# Substitutions in a minibinder against an Actinomycetota thioesterase

The target is a thioesterase from Actinomycetota, or possibly one domain of it.

Target sequence: MIETASVTHVVTADDTALALGSGDLEVLATPRVLAWIEEATCAALDLQPGQTSVGTRVDLEHLAASPVGAEVTATATVLLTDGRLVRFQVVAQDASGTLLASGEVRRVVVDRERFLSRITPVGD

Starting binder sequence: SEEEELAREERQLEQFLAVFRRRARIIREDRVSPKEILAVFVKIFKTITSPKAWERRKEELKRRLKEIMEVVEEEVAEEEEEQ

A model of the two together, with the target as the first chain:
């Protein structure tokens, strides 16, 4: 079964390359596009209680600039699942239907408590 | 207007096909079958277009994705022969 999900956001001043430090223009930042895309990949997963997922690989083309005020929809569609690994084909588009980004995101489904237990606290 | 709507649909379709051309080669090299690749991209287009645009374009989309996939398969085969 092919699973898909979409999320929609309007670009704010806080979402720009200037604001995030990923560039010096007041246009939608590539890292923010990725964040919205990952939100869609999370929405496309059917997780059991106690599970979460973590991103492990990203291959992304950011194809067009978007100004503050633009409406952006990110869509993630499962390509295949291999054990705990889930591979998504992803796109983002504006309100006119113009494609702004495309690529692949890989996530690994993990047990939340076990995953967090393996992280060494800073300052110890 | 309807003319503007149809023009936007045409641009979206052409852009989507260009994206597919680039992505299909990469996915095929990871040994995902052409059938699976085609099915996923048909689903993506259906999801991102309006129901009206989908009904108008679905047969053209399926045909053109298949044509592009055939080109990708030929390119892969040629590279294997060079080995």
């Amino acid at each position: 079964m092919i699973e898909t999900a979409s999320v929609t956001h309007v670009v704010t001043a806080d979402d720009t390359a200037l604001a995030l430090g990923s560039g010096d223009l007041e246009v939608l930042a590539t890292p923010r596009v990725l964040a919205w895309i990952e939100e869609a990949t999370c929405a496309a997963l059917d997780l059991q209680p106690g599970q979460t997922s973590v991103g492990t690989r990203v291959d992304l083309e950011h194809l067009a600039a978007s100004p503050v005020g633009a409406e952006v929809t990110a869509t993630a569609t499962v390509l295949l699942t291999d054990g705990r690994l889930v591979r998504f084909q992803v796109v983002a588009q504006d309100a006119s239907g113009t494609l702004l980004a495309s690529g692949e995101v890989r996530r690994v489904v993990v047990d939340r408590e076990r995953f967090l237990s393996r992280i060494t606290p800073v300052g110890d | 207007s309807e003319e503007e709507e149809l023009a936007r649909e045409e641009r979206q379709l052409e852009q989507f096909l260009a994206v597919f051309r680039r992505r299909a080669r990469i996915i095929r090299e990871d040994r995902v079958s052409p059938k699976e690749i085609l099915a996923v991209f048909v689903k993506i287009f259906k999801t991102i277009t309006s129901p009206k645009a989908w009904e108008r374009r679905k047969e053209e989309l399926k045909r053109r994705l298949k044509e592009i996939m055939e080109v990708v398969e030929e390119e892969v085969a040629e590279e294997e022969e060079e080995q």

All structures and outcomes below are computed rather than measured, so they are plausible but unconfirmed.

## 1. T47->V

With T47->V in binder helix 2, predicted affinity stays about where it was, and the starting design is retained. Threonine rests against target T75, whereas valine only grazes T4, S6 and T75. The side chains are similar in size and shape, which suggests that the hydroxyl adds little.

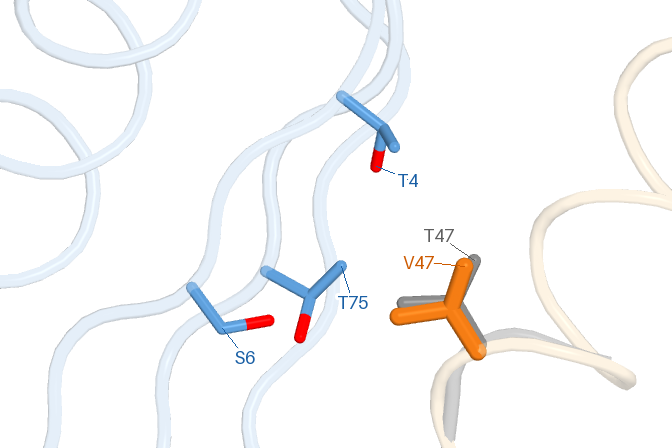
T47->V beside target T4, S6 and T75, with the old side chain gray, the new one orange and target residues blue. Each close-up shows one of several predicted models, with close polar atoms joined by dashes; only those that persist from model to model count as bonds in the text.

## 2. I48->M

The predicted effect of I48->M in helix 2 is detrimental, so isoleucine stays. Methionine keeps the packing and backbone hydrogen bond with target Q93 but leaves T75 for V91 and L99. Its flexible chain may fit this surface less well than a compact, branched one.

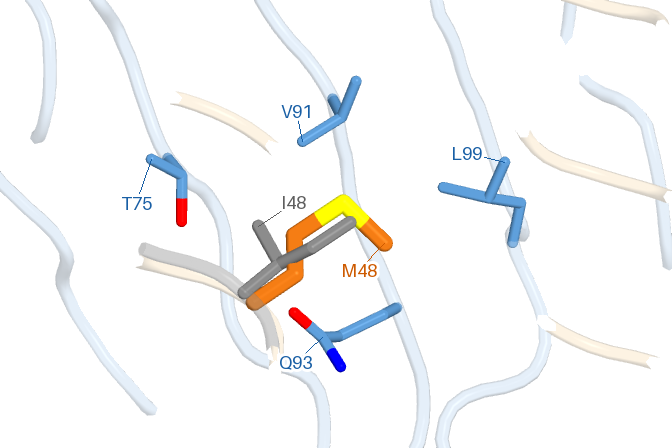
I48->M with target T75, V91, Q93 and L99.

## 3. D30->Y

The D30->Y variant, altered in helix 1, is predicted to bind worse and is dropped. Aspartate forms salt bridges with target R87 and R106, while tyrosine merely lies against R87. That contact apparently cannot replace a negative charge beside these arginines.

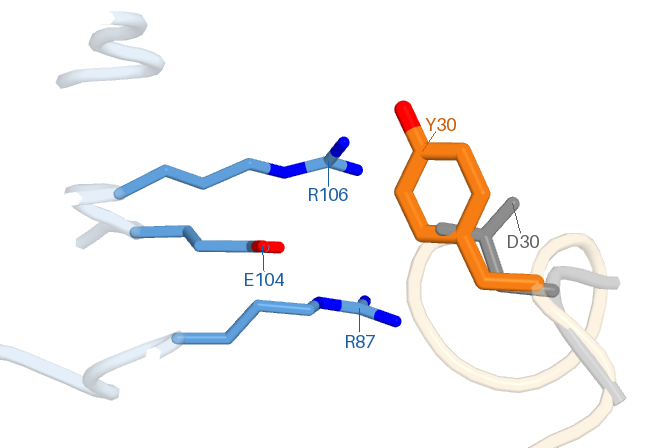
D30->Y with target R87, E104 and R106.

## 4. V40->W

With V40->W in helix 2, modelled affinity falls sharply, and valine is retained. Valine sits against target L79 and Q89, but tryptophan keeps only L79. Binder I44 shifts from target V91 to Q89, while binder I27 and K43 lose target Q89 and T4, respectively. The bulky ring probably disturbs the packing around it.

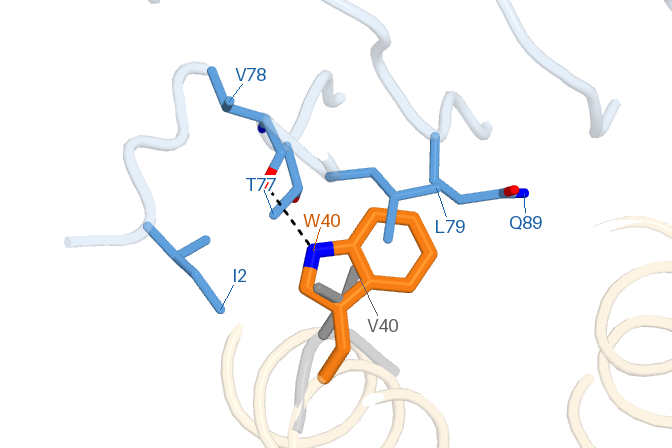
V40->W with target I2, T77, V78, L79 and Q89.

## 5. I26->K

The computed effect of I26->K in helix 1 is unfavorable, and the substitution is discarded. Isoleucine hardly reaches target D59. Lysine forms a salt bridge with it, but binder R23 loses its own bridge to D59 and its contact with G103, and binder I27 leaves target L79.

Binder R31 gains a bridge to target D82, yet binder R23 and D30 approach the like charges of target R87 and E104, respectively. The lysine seems to upset an existing charge network.

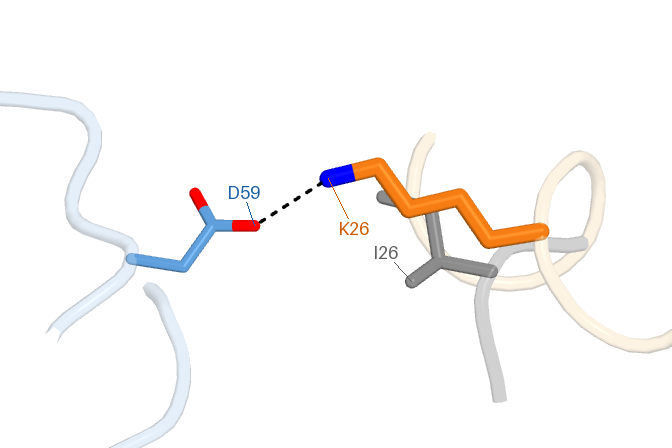
I26->K beside target D59.

## 6. I48->Q

The I48->Q variant is expected to bind far worse and is rejected. Isoleucine in helix 2 contacts target T75 and Q93. With glutamine, the binder cannot be placed reliably, so the new contacts are unknown. Losing both branching and nonpolar surface is a possible cause.

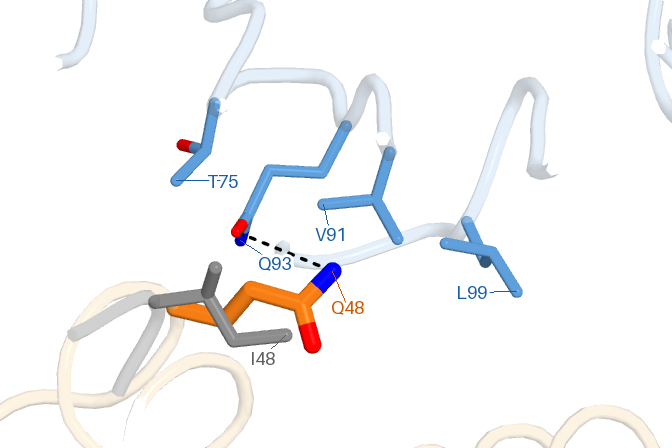
I48->Q with target T75, V91, Q93 and L99.

## 7. R22->N

With R22->N in helix 1, predicted affinity drops steeply, so arginine stays. Arginine lies along target E61 and forms a salt bridge with it, whereas asparagine scarcely reaches it. Binder Q15 and I48 also lose target T98 and T75, although binder R23 gains a hydrogen bond to target Q89 and binder D30 settles against R87. Asparagine may be too short for this position.

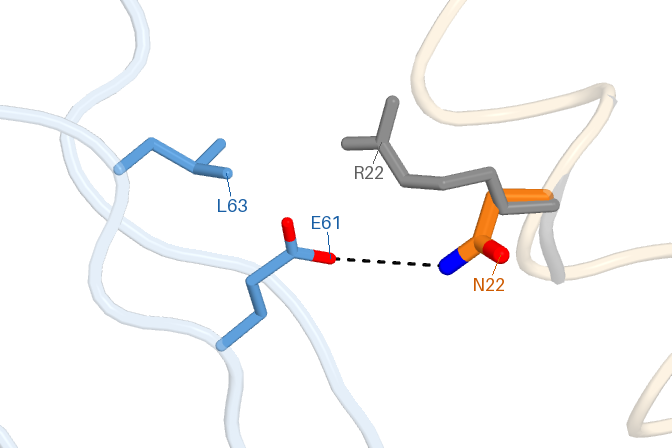
R22->N with target E61 and L63.

## 8. K43->Q

The predicted effect of K43->Q in helix 2 is favorable, and this variant becomes the best design so far. Lysine contacts target I2 and T4. Glutamine keeps only I2, and binder Q15 loses target T98. These losses do not explain the gain, though a neutral side chain may be easier to accommodate beside nonpolar I2.

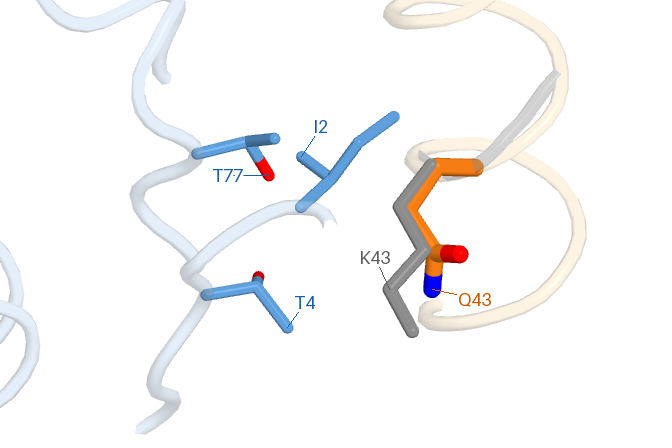
K43->Q with target I2, T4 and T77.

## 9. E82->R

The E82->R variant is predicted to bind better still, and the substitution is carried forward with K43->Q. Position 82 lies in helix 3, where neither side chain makes lasting contact with the target. Contacts therefore offer no explanation, but a less negative overall charge could suit this acidic target.

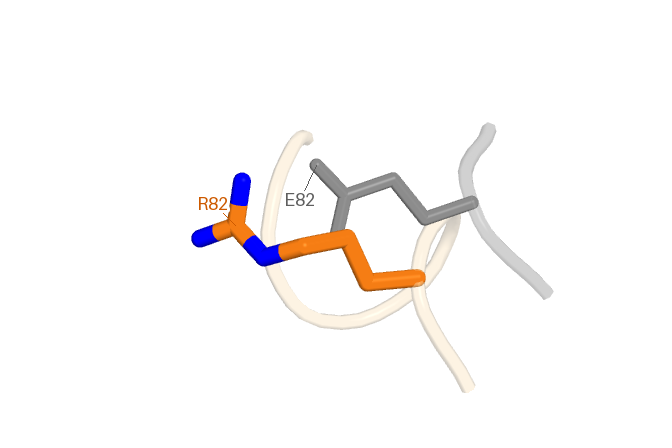
E82->R, with no target residue near enough to draw.

## 10. K35->E

With K35->E in helix 2, computed affinity falls below that of the best design so far, and lysine is retained. Neither residue engages the target consistently, so the cause is unclear. The added negative charge might repel the target at a distance or destabilize the binder.

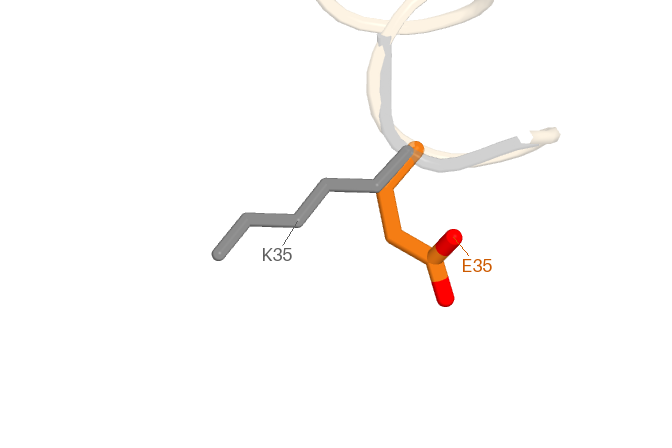
K35->E, with no target residue within drawing range.

## 11. I44->T

The modelled effect of I44->T in helix 2 is strongly detrimental, and the substitution is dropped. Isoleucine packs against target T77 and V91. Threonine keeps V91 and hydrogen-bonds to T77, while binder V40 gains contact with T77 and binder R23 pairs with target E104. These additions apparently cannot make up for the lost nonpolar bulk against the target's strands.

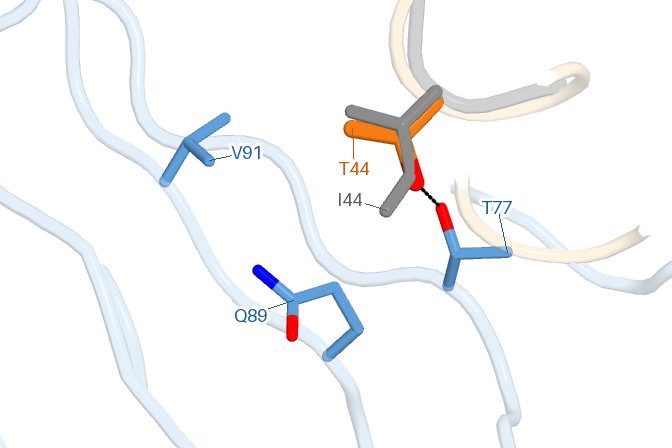
I44->T with target T77, Q89 and V91.

## 12. I27->S

The I27->S variant, altered in helix 1, is predicted to bind much more weakly and is discarded. Isoleucine covers target L79 and Q89, which serine only brushes. Binder V32 and V40 pick up target L79 and T77, and binder D30 nears the like charge of target E104. The loss of hydrophobic packing at position 27 is the likeliest cause.

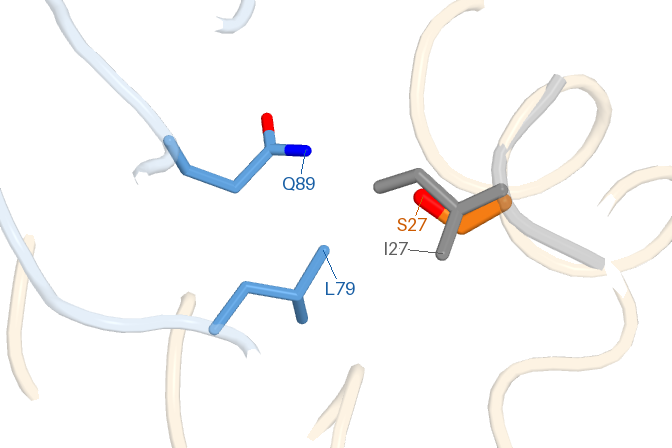
I27->S with target L79 and Q89.

## 13. T47->Y

With T47->Y in helix 2, expected affinity declines, so threonine stays. Tyrosine preserves the contact with target T75 and extends to T4 and A5. The wider contact does not account for the decline, but the site may accommodate a small side chain more comfortably than a ring.

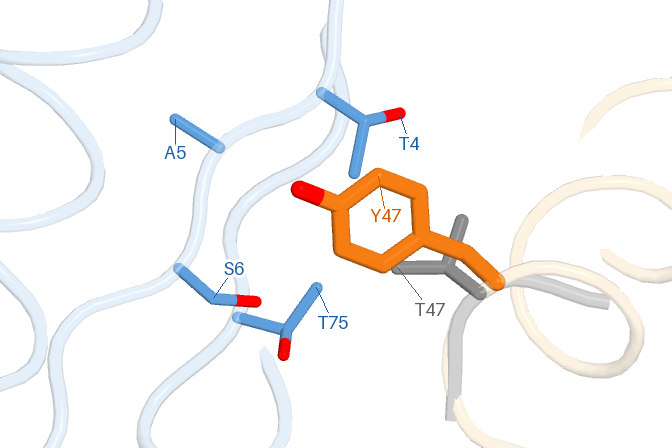
T47->Y with target T4, A5, S6 and T75.

## 14. R22->F

The predicted effect of R22->F in helix 1 is roughly neutral, leaving the best design so far unchanged. Phenylalanine gives up the salt bridge to target E61 but still lies against that residue, and binder V32 gains target L79. Taken with R22->N, this suggests that reach and packing matter more here than charge.

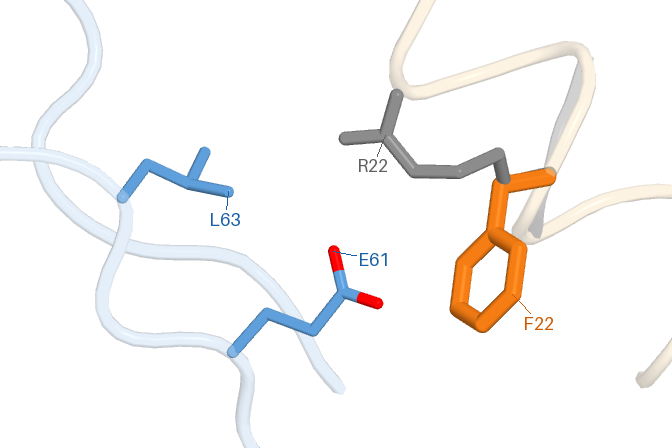
R22->F with target E61 and L63.

## 15. Q12->R

The Q12->R variant, altered in helix 1, is computed to bind worse and is dropped. Glutamine touches target loop residue G97 and hydrogen-bonds to its backbone. Arginine bonds to the S96 backbone instead and contacts both residues, while binder T47 loses target T75. A long, charged side chain may be a poor match for this loop.

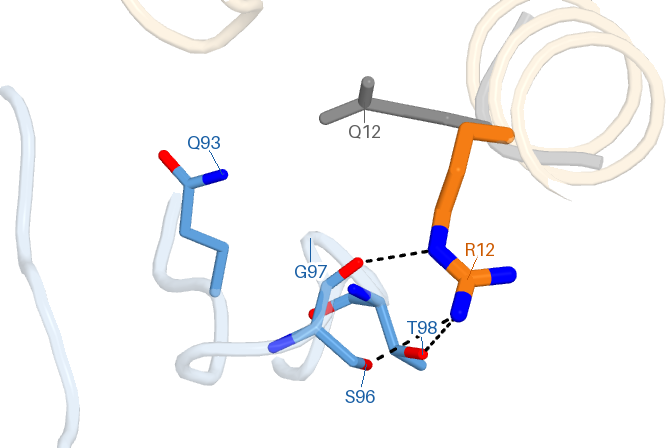
Q12->R with target Q93, S96, G97 and T98.

## 16. T47->I

With T47->I in helix 2, predicted affinity falls a long way, and threonine is again retained. Isoleucine contacts target T4 in place of T75, and binder I48 loses T75 too, although binder R23 gains a salt bridge to target E104. Valine is tolerated and tyrosine is not, so extra size seems unwelcome. Disturbing I48 may explain the heavier penalty for isoleucine.

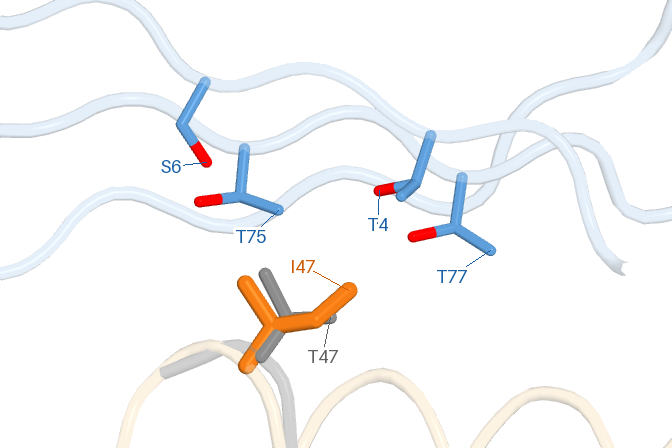
T47->I with target T4, S6, T75 and T77.

## 17. I48->T

The modelled effect of I48->T in helix 2 is detrimental, so isoleucine stays. Threonine preserves the contacts with target T75 and Q93, including the backbone hydrogen bond, while binder Q12 switches its hydrogen bond from target G97 to S96. Position 48 appears to favor both branching and hydrophobicity: threonine and methionine each keep one property, and glutamine, which fares worst, keeps neither.

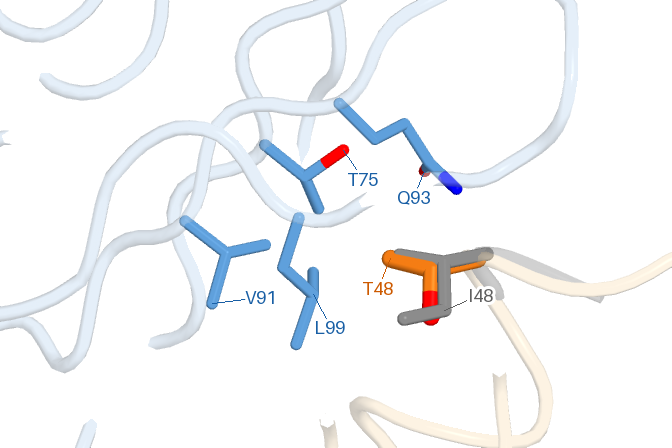
I48->T with target T75, V91, Q93 and L99.

## 18. Q12->N

The Q12->N variant, altered in helix 1, is predicted to bind better and becomes the best design so far. Asparagine still rests on target G97 but moves the hydrogen bond from the G97 backbone to that of S96. Arginine makes the same switch and fares worse, so the benefit probably comes from making that bond with a short, neutral side chain that has less flexibility to lose.

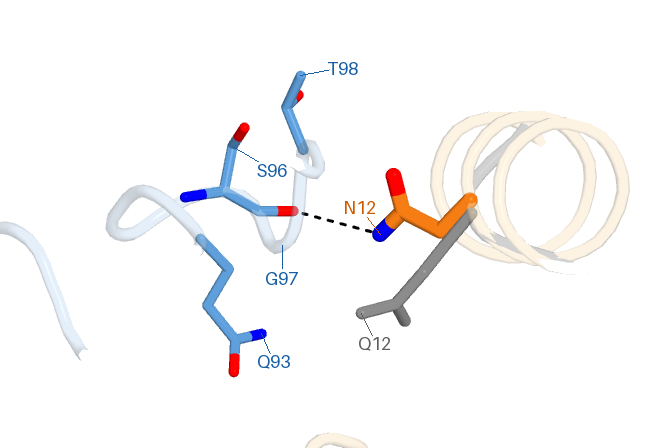
Q12->N with target Q93, S96, G97 and T98.

## 19. R23->L

With R23->L in helix 1, computed affinity drops sharply, and the substitution is rejected. Arginine forms a salt bridge with target D59 and lies over G103, whereas leucine only skims Q89 and S102. Binder F16 loses target L99 and binder D30 approaches the like charge of E104, although binder V32 gains target L79. This acidic patch seems to need a long, positive partner.

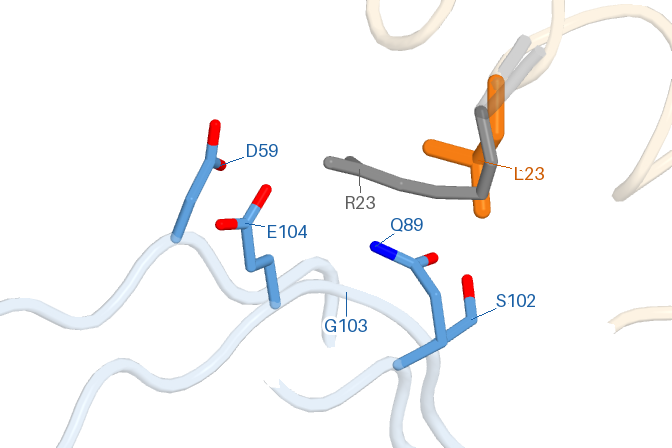
R23->L with target D59, Q89, S102, G103 and E104.

## Final design

The best design overall comes from trial 18 and combines Q12->N, K43->Q and E82->R. It is predicted to bind far better than the starting design, and its interface is modelled with confidence.

Final binder sequence: SEEEELAREERNLEQFLAVFRRRARIIREDRVSPKEILAVFVQIFKTITSPKAWERRKEELKRRLKEIMEVVEEEVAEEEERQ

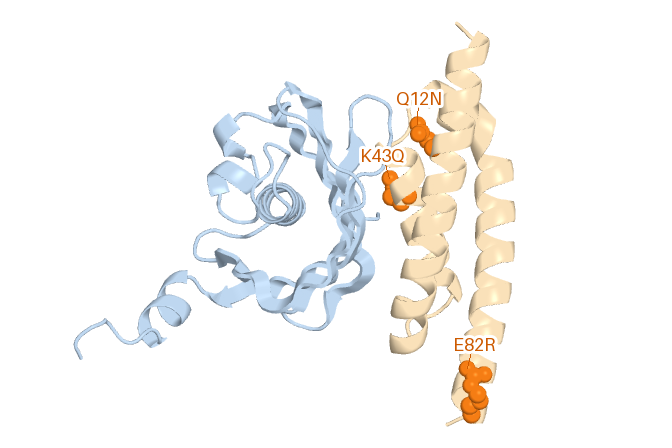
The final complex, with the target pale blue, the binder pale orange and the side chains of Q12->N, K43->Q and E82->R as orange spheres.

## What the predictions favor

The predictions favor branched, nonpolar side chains against the target's strands: binder I27 and V40 on L79 and Q89, I44 on T77 and V91, and I48 on T75 and Q93. Beside this core they favor complementary charges, with binder R23 facing target D59 and binder D30 facing R87 and R106.

Binder position 22 appears to need enough length to reach target E61, and position 47 a small residue such as threonine or valine. Neutral amides do best among the residues tried at 12 and 43, with asparagine at the target's S96 and G97 loop and glutamine beside target I2. Binder Q15, F16 and V19 contact target L99, but their preferences are untested. Away from the interface, positive residues fare better than glutamate at 35 and 82.

The changes to avoid, according to these predictions, are polar residues at 27, 44 or 48, methionine at 48, added bulk at 40 or 47, a short side chain at 22, arginine at 12, loss of charge at 23 or 30, and a lysine at 26 that competes with binder R23 for target D59.